# Reading substitutions in a minibinder for FliT

The target is the flagellar protein FliT: MSLNRVTSSQVKDSETRAYCNELVSLIADSEDWDIEQALNIHNQLDTYMGESLKHNQSFYSESELEFLIAFLAKLSTIFDSEKQKLAIEIIKKQKSKGAVSKYKSNI

The starting design is an 88-residue minibinder: SSEEYKQAIEDAILNYVDATKQRKLAKKLLEVRKKIRETEAEGDGEEAKEKINELAEEGKKILKEMEKHPSSKQMEEAYEEIKRILNQ

The predicted pose of the binder on its target:
Amino acid sequence: MSLNRVTSSQVKDSETRAYCNELVSLIADSEDWDIEQALNIHNQLDTYMGESLKHNQSFYSESELEFLIAFLAKLSTIFDSEKQKLAIEIIKKQKSKGAVSKYKSNI
Amino acid sequence: SSEEYKQAIEDAILNYVDATKQRKLAKKLLEVRKKIRETEAEGDGEEAKEKINELAEEGKKILKEMEKHPSSKQMEEAYEEIKRILNQ
């Protein structure tokens, strides 16, 4: 499961392609990528695509839409995995009531 | 038809725009984790424990709100709908 560089033959609109390729660079080129930066760029991509489609329903061709929905599906999977890791960490900090206070005195 | 298929993909992408709340909530959750780690680093007294528990409760509320907007499930449903249309 990896993101690949987006070419002009896959997405003609240069701004959409630039957002996609920022994400590819951030996520695919680093093992310890900045989740917050990636979320910011992802939000910018989504806003731009949504507004472009609402303004002009023909903004993307059929083949471009097929590519973009697949690209977005891959992104969703990647971010859901990171979200799950984050949730587990935070839930662990909310230890069972009562037992946590006694644990500290023993160690 | 081709127009129906294109509309289905456009609708799937537009429904995905609603999932941006999920990403904004994830960012808030990252800030909660940062504050918990900072509080742990500052001390281990009763005040620190209470603050960490309050932050974890805040994080739990964010997680509960995120359950209303599951982005991967929304994309899976959209993709299956698109595949259904293609089989027509």

The binder has four helices. Helix 1 lies against a nonpolar patch formed by target M49, L53, L65, I69 and L72. Helix 2 meets target L39, L86 and I90 and forms salt bridges with target D46, E89 and K93. Helix 3 reaches target K93 and Q94, and helix 4 sits by target A73, S76 and D80.

All structures and outcomes here are computed predictions, untested by experiment. Each candidate is made from, and compared with, the parent sequence, meaning the best design so far.

## 1. A26->L

What's the likely effect of A26->L? A predicted gain in binding. On binder helix 2, alanine only grazes target L39 and L86, whereas leucine rests against target L39, F79 and K83. The larger nonpolar side chain probably fills space that a methyl group leaves open. L26 joins the parent sequence.

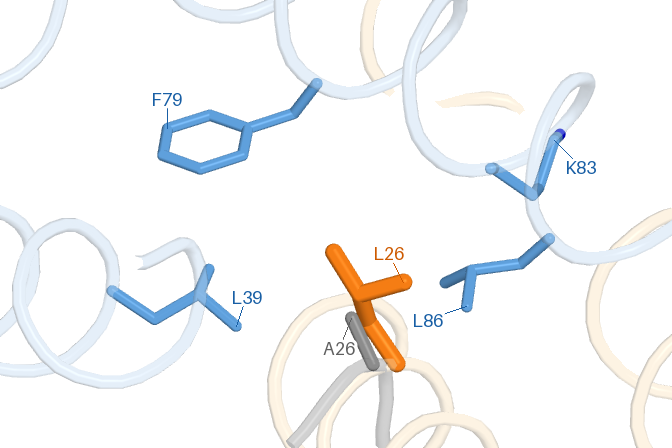
A26->L is shown with the old side chain in gray, the new one in orange, and target L39, F79, K83 and L86 in blue. Throughout, dashed lines are the polar contacts of just the one model drawn; the text follows the consensus of the predictions, so the two can differ.

## 2. K49->L + E57->P

Is the K49->L + E57->P candidate predicted to bind more weakly than the parent sequence, or more strongly? More weakly, the prediction says. Both positions are on binder helix 3. K49 skims target K95, and leucine likewise only skims target S96 and V100. Proline still touches target Q94 but loses the hydrogen bond that E57 makes to it. Proline also tends to distort helices, making it the likelier cause, though neither substitution is tried alone. Both are dropped.

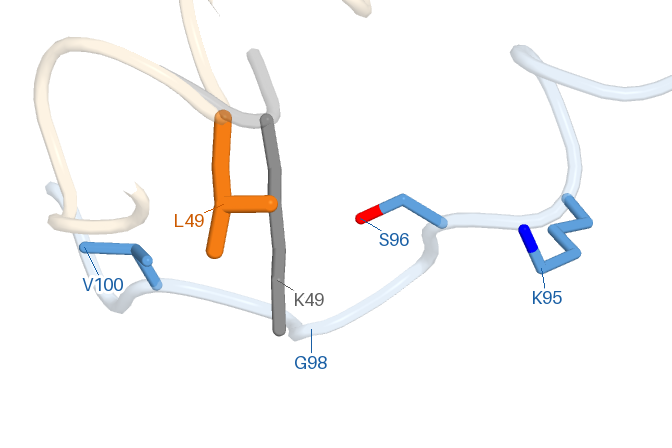
K49->L is shown with target K95, S96, G98 and V100.

## 3. Y16->N

Would Y16->N disrupt binding to the target? No, predicted binding looks undisturbed. On binder helix 1, tyrosine hydrogen-bonds to target H42 and S76 and leans on target H42 and L72. Asparagine gives these up for a hydrogen bond to target D46, while binder R23 gains one to target H42. The new polar contacts may offset the missing ring. The parent sequence keeps Y16.

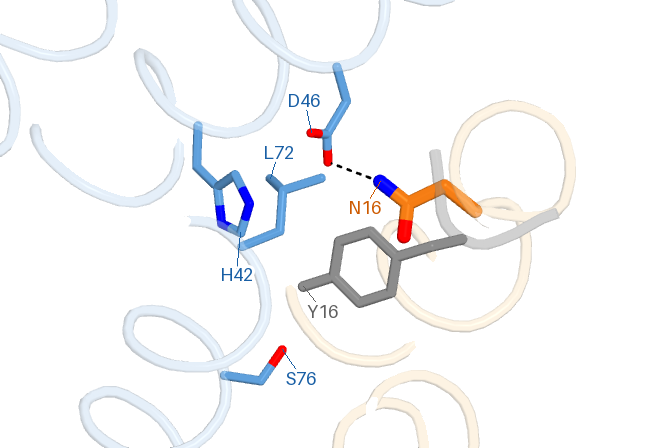
Y16->N is shown with target H42, D46, L72 and S76.

## 4. I36->Y

Is I36->Y expected to make this a weaker binder of FliT? Yes, it is predicted to be weaker. Isoleucine on binder helix 2 touches target K93. Tyrosine keeps that contact, reaches target E89 and I90, and hydrogen-bonds to that glutamate. Elsewhere, however, binder I13 loses target L72 and binder Y16 loses target H42. The bulky ring may gain its local contacts by unsettling helix 1, and I36 stays.

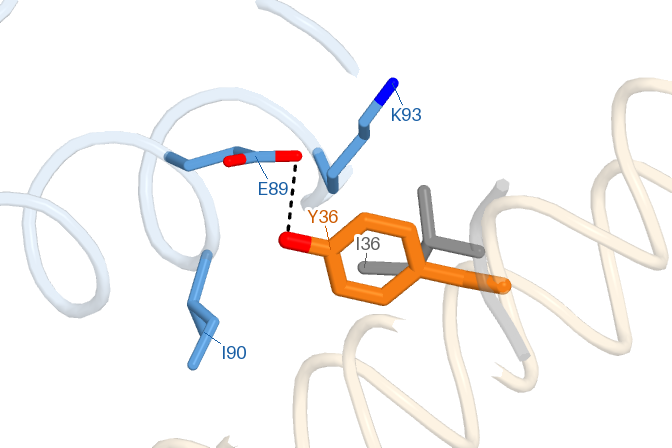
I36->Y is shown with target E89, I90 and K93.

## 5. S2->N

What's the likely effect of S2->N? No real change is predicted. Serine at the start of binder helix 1 hydrogen-bonds to target E62, while asparagine finds no lasting partner. A bond at the end of a helix, where water can readily compete, is probably worth little. The parent sequence is unchanged.

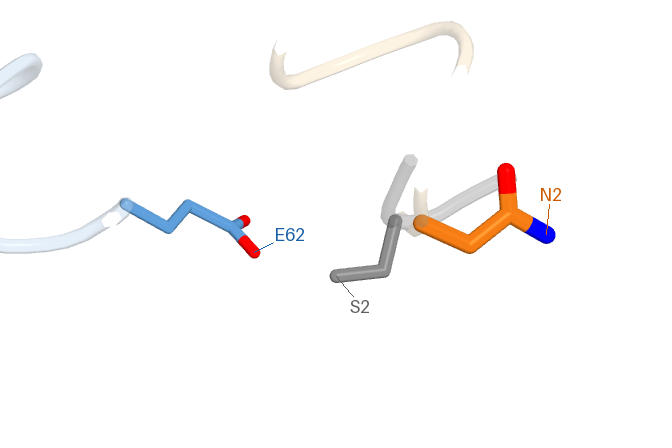
S2->N is shown with target E62.

## 6. R23->N

Would the R23->N candidate be expected to bind more weakly or more strongly? Probably neither; the two are modelled as roughly equal. Arginine on binder helix 2 touches target L39, hydrogen-bonds to target N43 and forms a salt bridge with target D46. Asparagine loses the bridge but keeps the other contacts and adds a hydrogen bond to target H42, which may compensate. R23 stays.

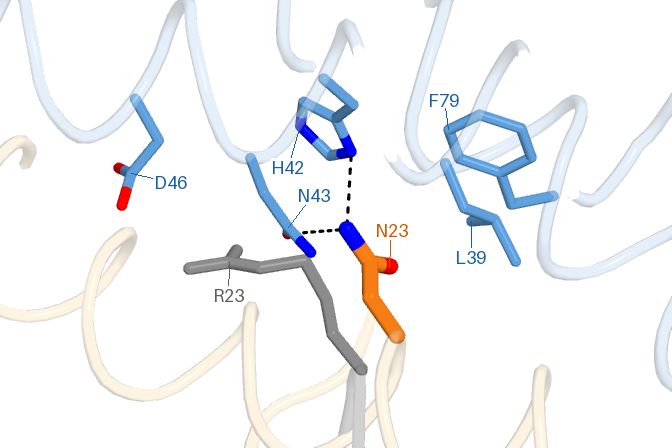
R23->N is shown with target L39, H42, N43, D46 and F79.

## 7. Y16->E

Would Y16->E disrupt binding? Yes, binding is expected to suffer. The tyrosine's contacts with target H42, L72 and S76 disappear, and glutamate puts a negative charge beside target D46. Since neutral asparagine is tolerated here, repulsion is a better explanation than loss of the ring alone. The substitution is dropped.

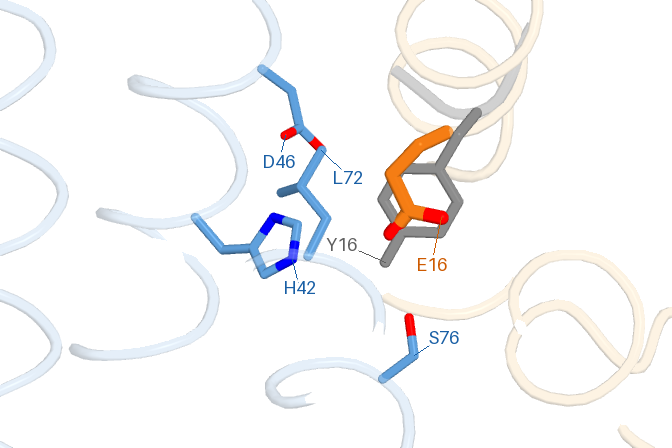
Y16->E is shown with target H42, D46, L72 and S76.

## 8. K49->R + G59->L

Is K49->R + G59->L expected to make this a weaker binder? Yes, far weaker by prediction. In the parent sequence, these helix 3 residues lie just within reach of target K95 and I90, respectively. The candidate cannot be placed reliably on FliT, so there are no new contacts to read. Arginine preserves the charge, whereas leucine adds bulk where glycine may leave no room, but that suspicion is untested. Neither is kept.

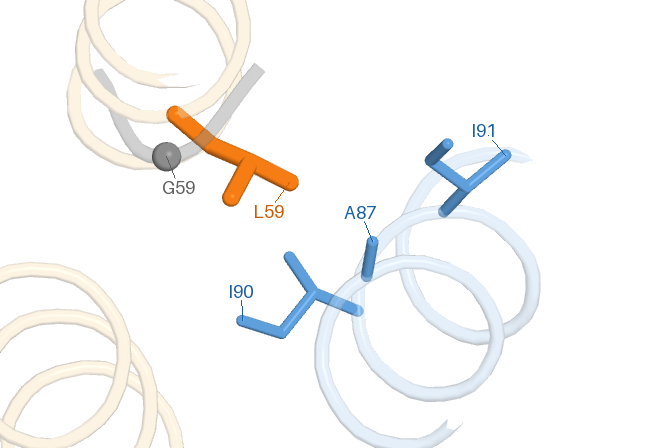
G59->L is shown with target A87, I90 and I91.

## 9. E10->I + S72->F

What's the likely effect of E10->I + S72->F? A predicted gain in binding. On binder helix 1, isoleucine meets the same target residues as glutamate, L53, Q57 and L65, but should suit the leucines better than a charge does. On helix 4, phenylalanine gives up serine's hydrogen bond to target D80, stays against target S76 and D80, and reaches target F79. Its backbone also hydrogen-bonds to target S76. Either substitution could supply the gain, and both enter the parent sequence.

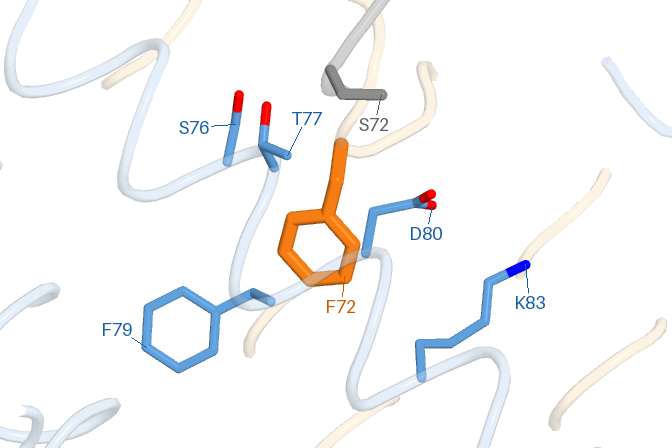
S72->F is shown with target S76, T77, F79, D80 and K83.

## 10. I9->N + A56->L

Is the I9->N + A56->L candidate predicted to bind more weakly or more strongly? Much more weakly, as modelled. I9 on binder helix 1 lies against target L65, E66 and I69. Asparagine loses the glutamate and sets a polar amide against the nonpolar pair, while binder K6, I13 and L14 also lose packing contacts. On helix 3, leucine extends alanine's contact with target Q94 to target I90 and K93. Burying the amide is a plausible cost, though crowding by leucine cannot be excluded. Both are dropped.

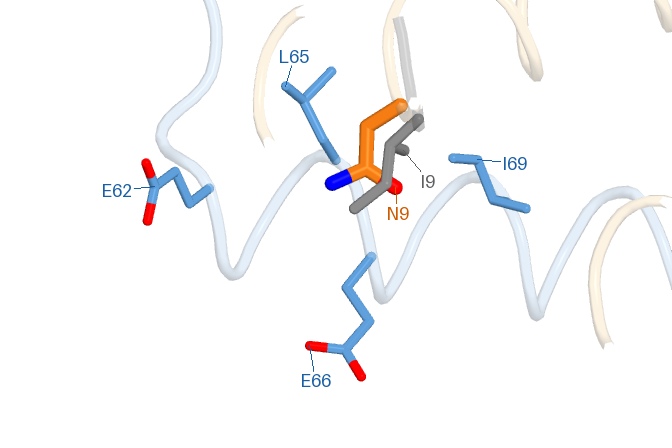
I9->N is shown with target E62, L65, E66 and I69.

## 11. K27->R + I52->V

Would K27->R + I52->V disrupt binding? No, computed binding is about the same. On binder helix 2, arginine touches target L39 and hydrogen-bonds to target N40, just as lysine does. On helix 3, valine keeps isoleucine's contact with target K93. Similar chemistry preserves the contacts, and the parent sequence stays as it is.

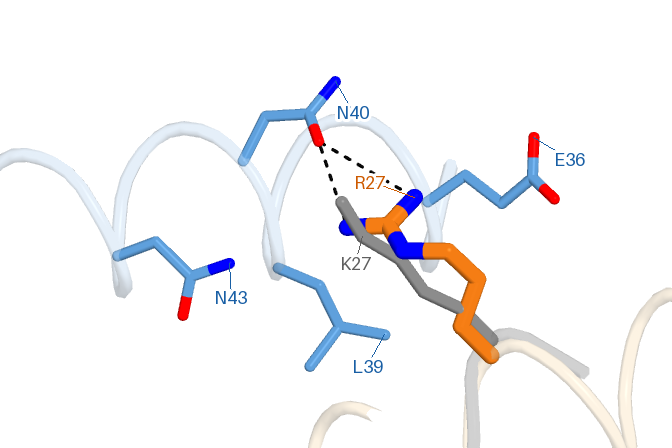
K27->R is shown with target E36, L39, N40 and N43.

## 12. E76->V

Is E76->V expected to make this a weaker binder? No, it is predicted to be a stronger one. Glutamate on binder helix 4 only brushes target A73, S76 and T77, while valine settles against target A73. A compact nonpolar group probably suits that alanine better than a carboxylate. Elsewhere, binder N53 gains a hydrogen bond to the backbone of target K95, and binder F72 loses its backbone bond to target S76. V76 is carried forward.

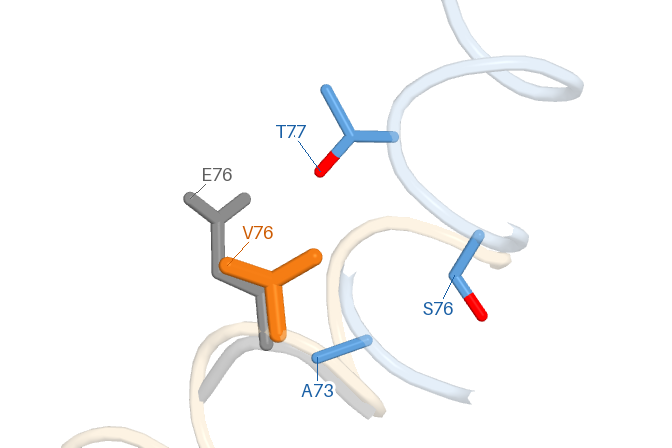
E76->V is shown with target A73, S76 and T77.

## 13. I9->F

What's the likely effect of I9->F? A predicted loss in binding. Phenylalanine keeps isoleucine's contacts with target L65 and I69 but loses target E66. Binder Y5 also lets go of that glutamate, and binder S2 of target E62. Although helix 4 gains contacts, the ring may be too large to let the start of helix 1 sit closely. I9 stays.

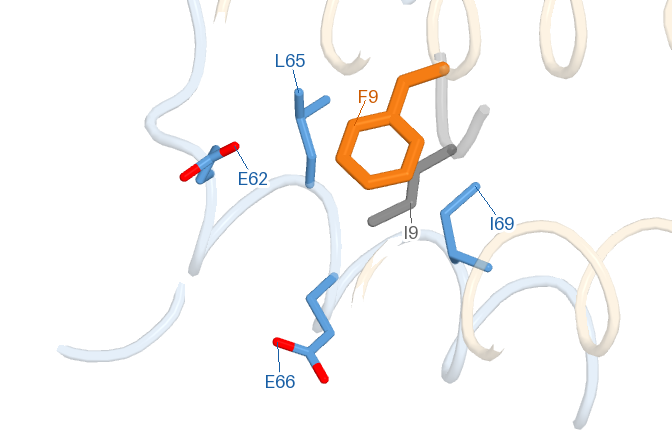
I9->F is shown with target E62, L65, E66 and I69.

## 14. R23->T

Would the R23->T candidate be expected to bind more weakly or more strongly? More weakly, as computed. Threonine retains only target L39, giving up arginine's contact with target H42, hydrogen bond to target N43 and salt bridge with target D46. Asparagine, tolerated in an earlier parent sequence, still makes hydrogen bonds here, so the loss probably comes from having no polar partner at all. R23 stays.

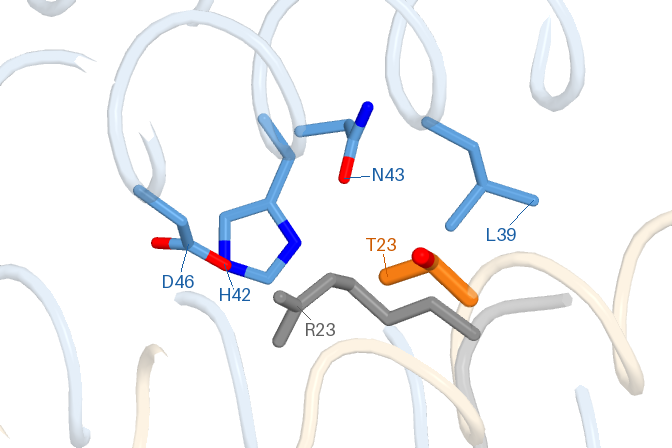
R23->T is shown with target L39, H42, N43 and D46.

## 15. F72->I

Would F72->I disrupt binding? Yes, predicted binding weakens. Isoleucine still touches target S76 and D80 but misses target F79. This suggests that being nonpolar is not enough here, and that the ring's reach or aromatic packing matters. The parent sequence keeps F72.

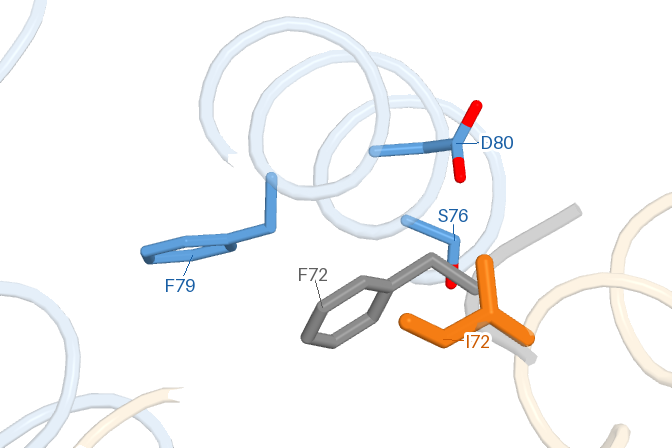
F72->I is shown with target S76, F79 and D80.

## 16. M75->F

Is M75->F expected to make this a weaker binder? No, modelled binding is essentially unchanged. Both side chains reach from binder helix 4 to target I69 and L72, and phenylalanine trades target S76 for target A73. Either seems able to cover this patch, and M75 remains.

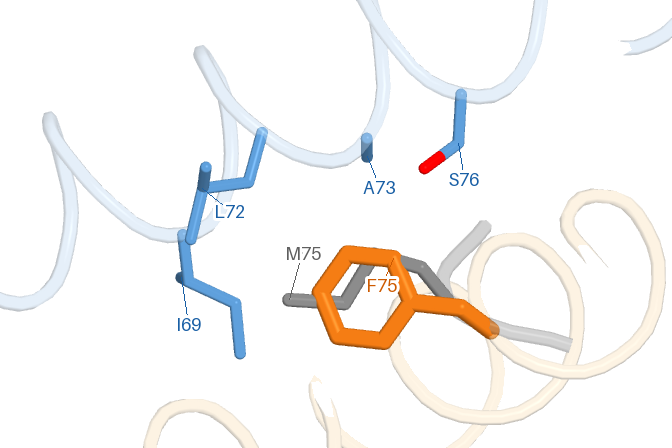
M75->F is shown with target I69, L72, A73 and S76.

## 17. Q22->E

What's the likely effect of Q22->E? An expected gain in binding. Glutamine on binder helix 2 has no consistent partner on FliT, whereas glutamate forms a salt bridge with target K83. It also comes near the negative charge of target D80, but the attraction appears to outweigh the repulsion. E22 is kept.

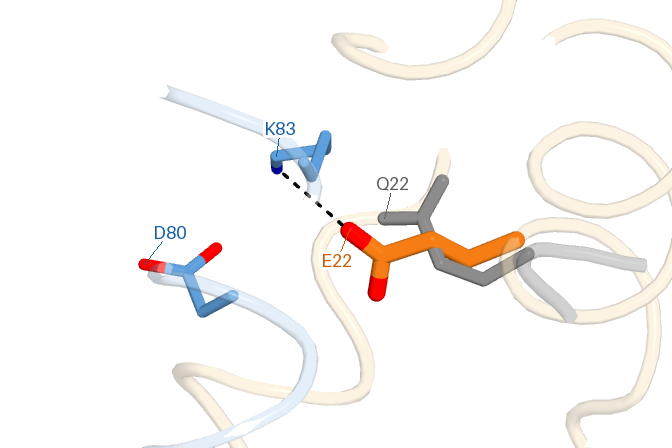
Q22->E is shown with target D80 and K83.

## What FliT wants from a binder

The best design carries E10->I + Q22->E + A26->L + S72->F + E76->V and is predicted to bind far better than the starting design.

Its sequence is: SSEEYKQAIIDAILNYVDATKERKLLKKLLEVRKKIRETEAEGDGEEAKEKINELAEEGKKILKEMEKHPSFKQMVEAYEEIKRILNQ

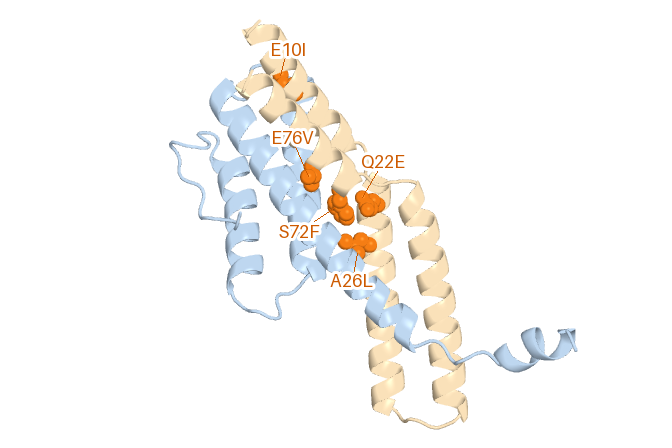
The final complex is shown with the target in pale blue, the binder in pale orange, and side chains that differ from the start as orange spheres.

The predictions favor nonpolar side chains sized to their sites. On binder helix 1, I9, I10 and I13 cover the patch around target L53, L65 and I69, though I10 is only tried as part of a pair. Binder L26 and an aromatic residue at position 72 both reach target F79. Binder position 75 accepts methionine or phenylalanine, and position 76 does better with valine than glutamate, although valine's contact with target A73 does not persist in the final model.

Around this core, the predictions favor matched polar groups: an acid at binder position 22 for target K83, arginine or asparagine at 23 to bond near target H42 and N43, and a neutral hydrogen-bonding residue at 16.

They disfavor an acid beside target D46, phenylalanine at binder position 9, threonine at 23 and tyrosine at 36. Asparagine at 9, proline at 57 and leucine at 59 also look risky, but each is seen only alongside another substitution.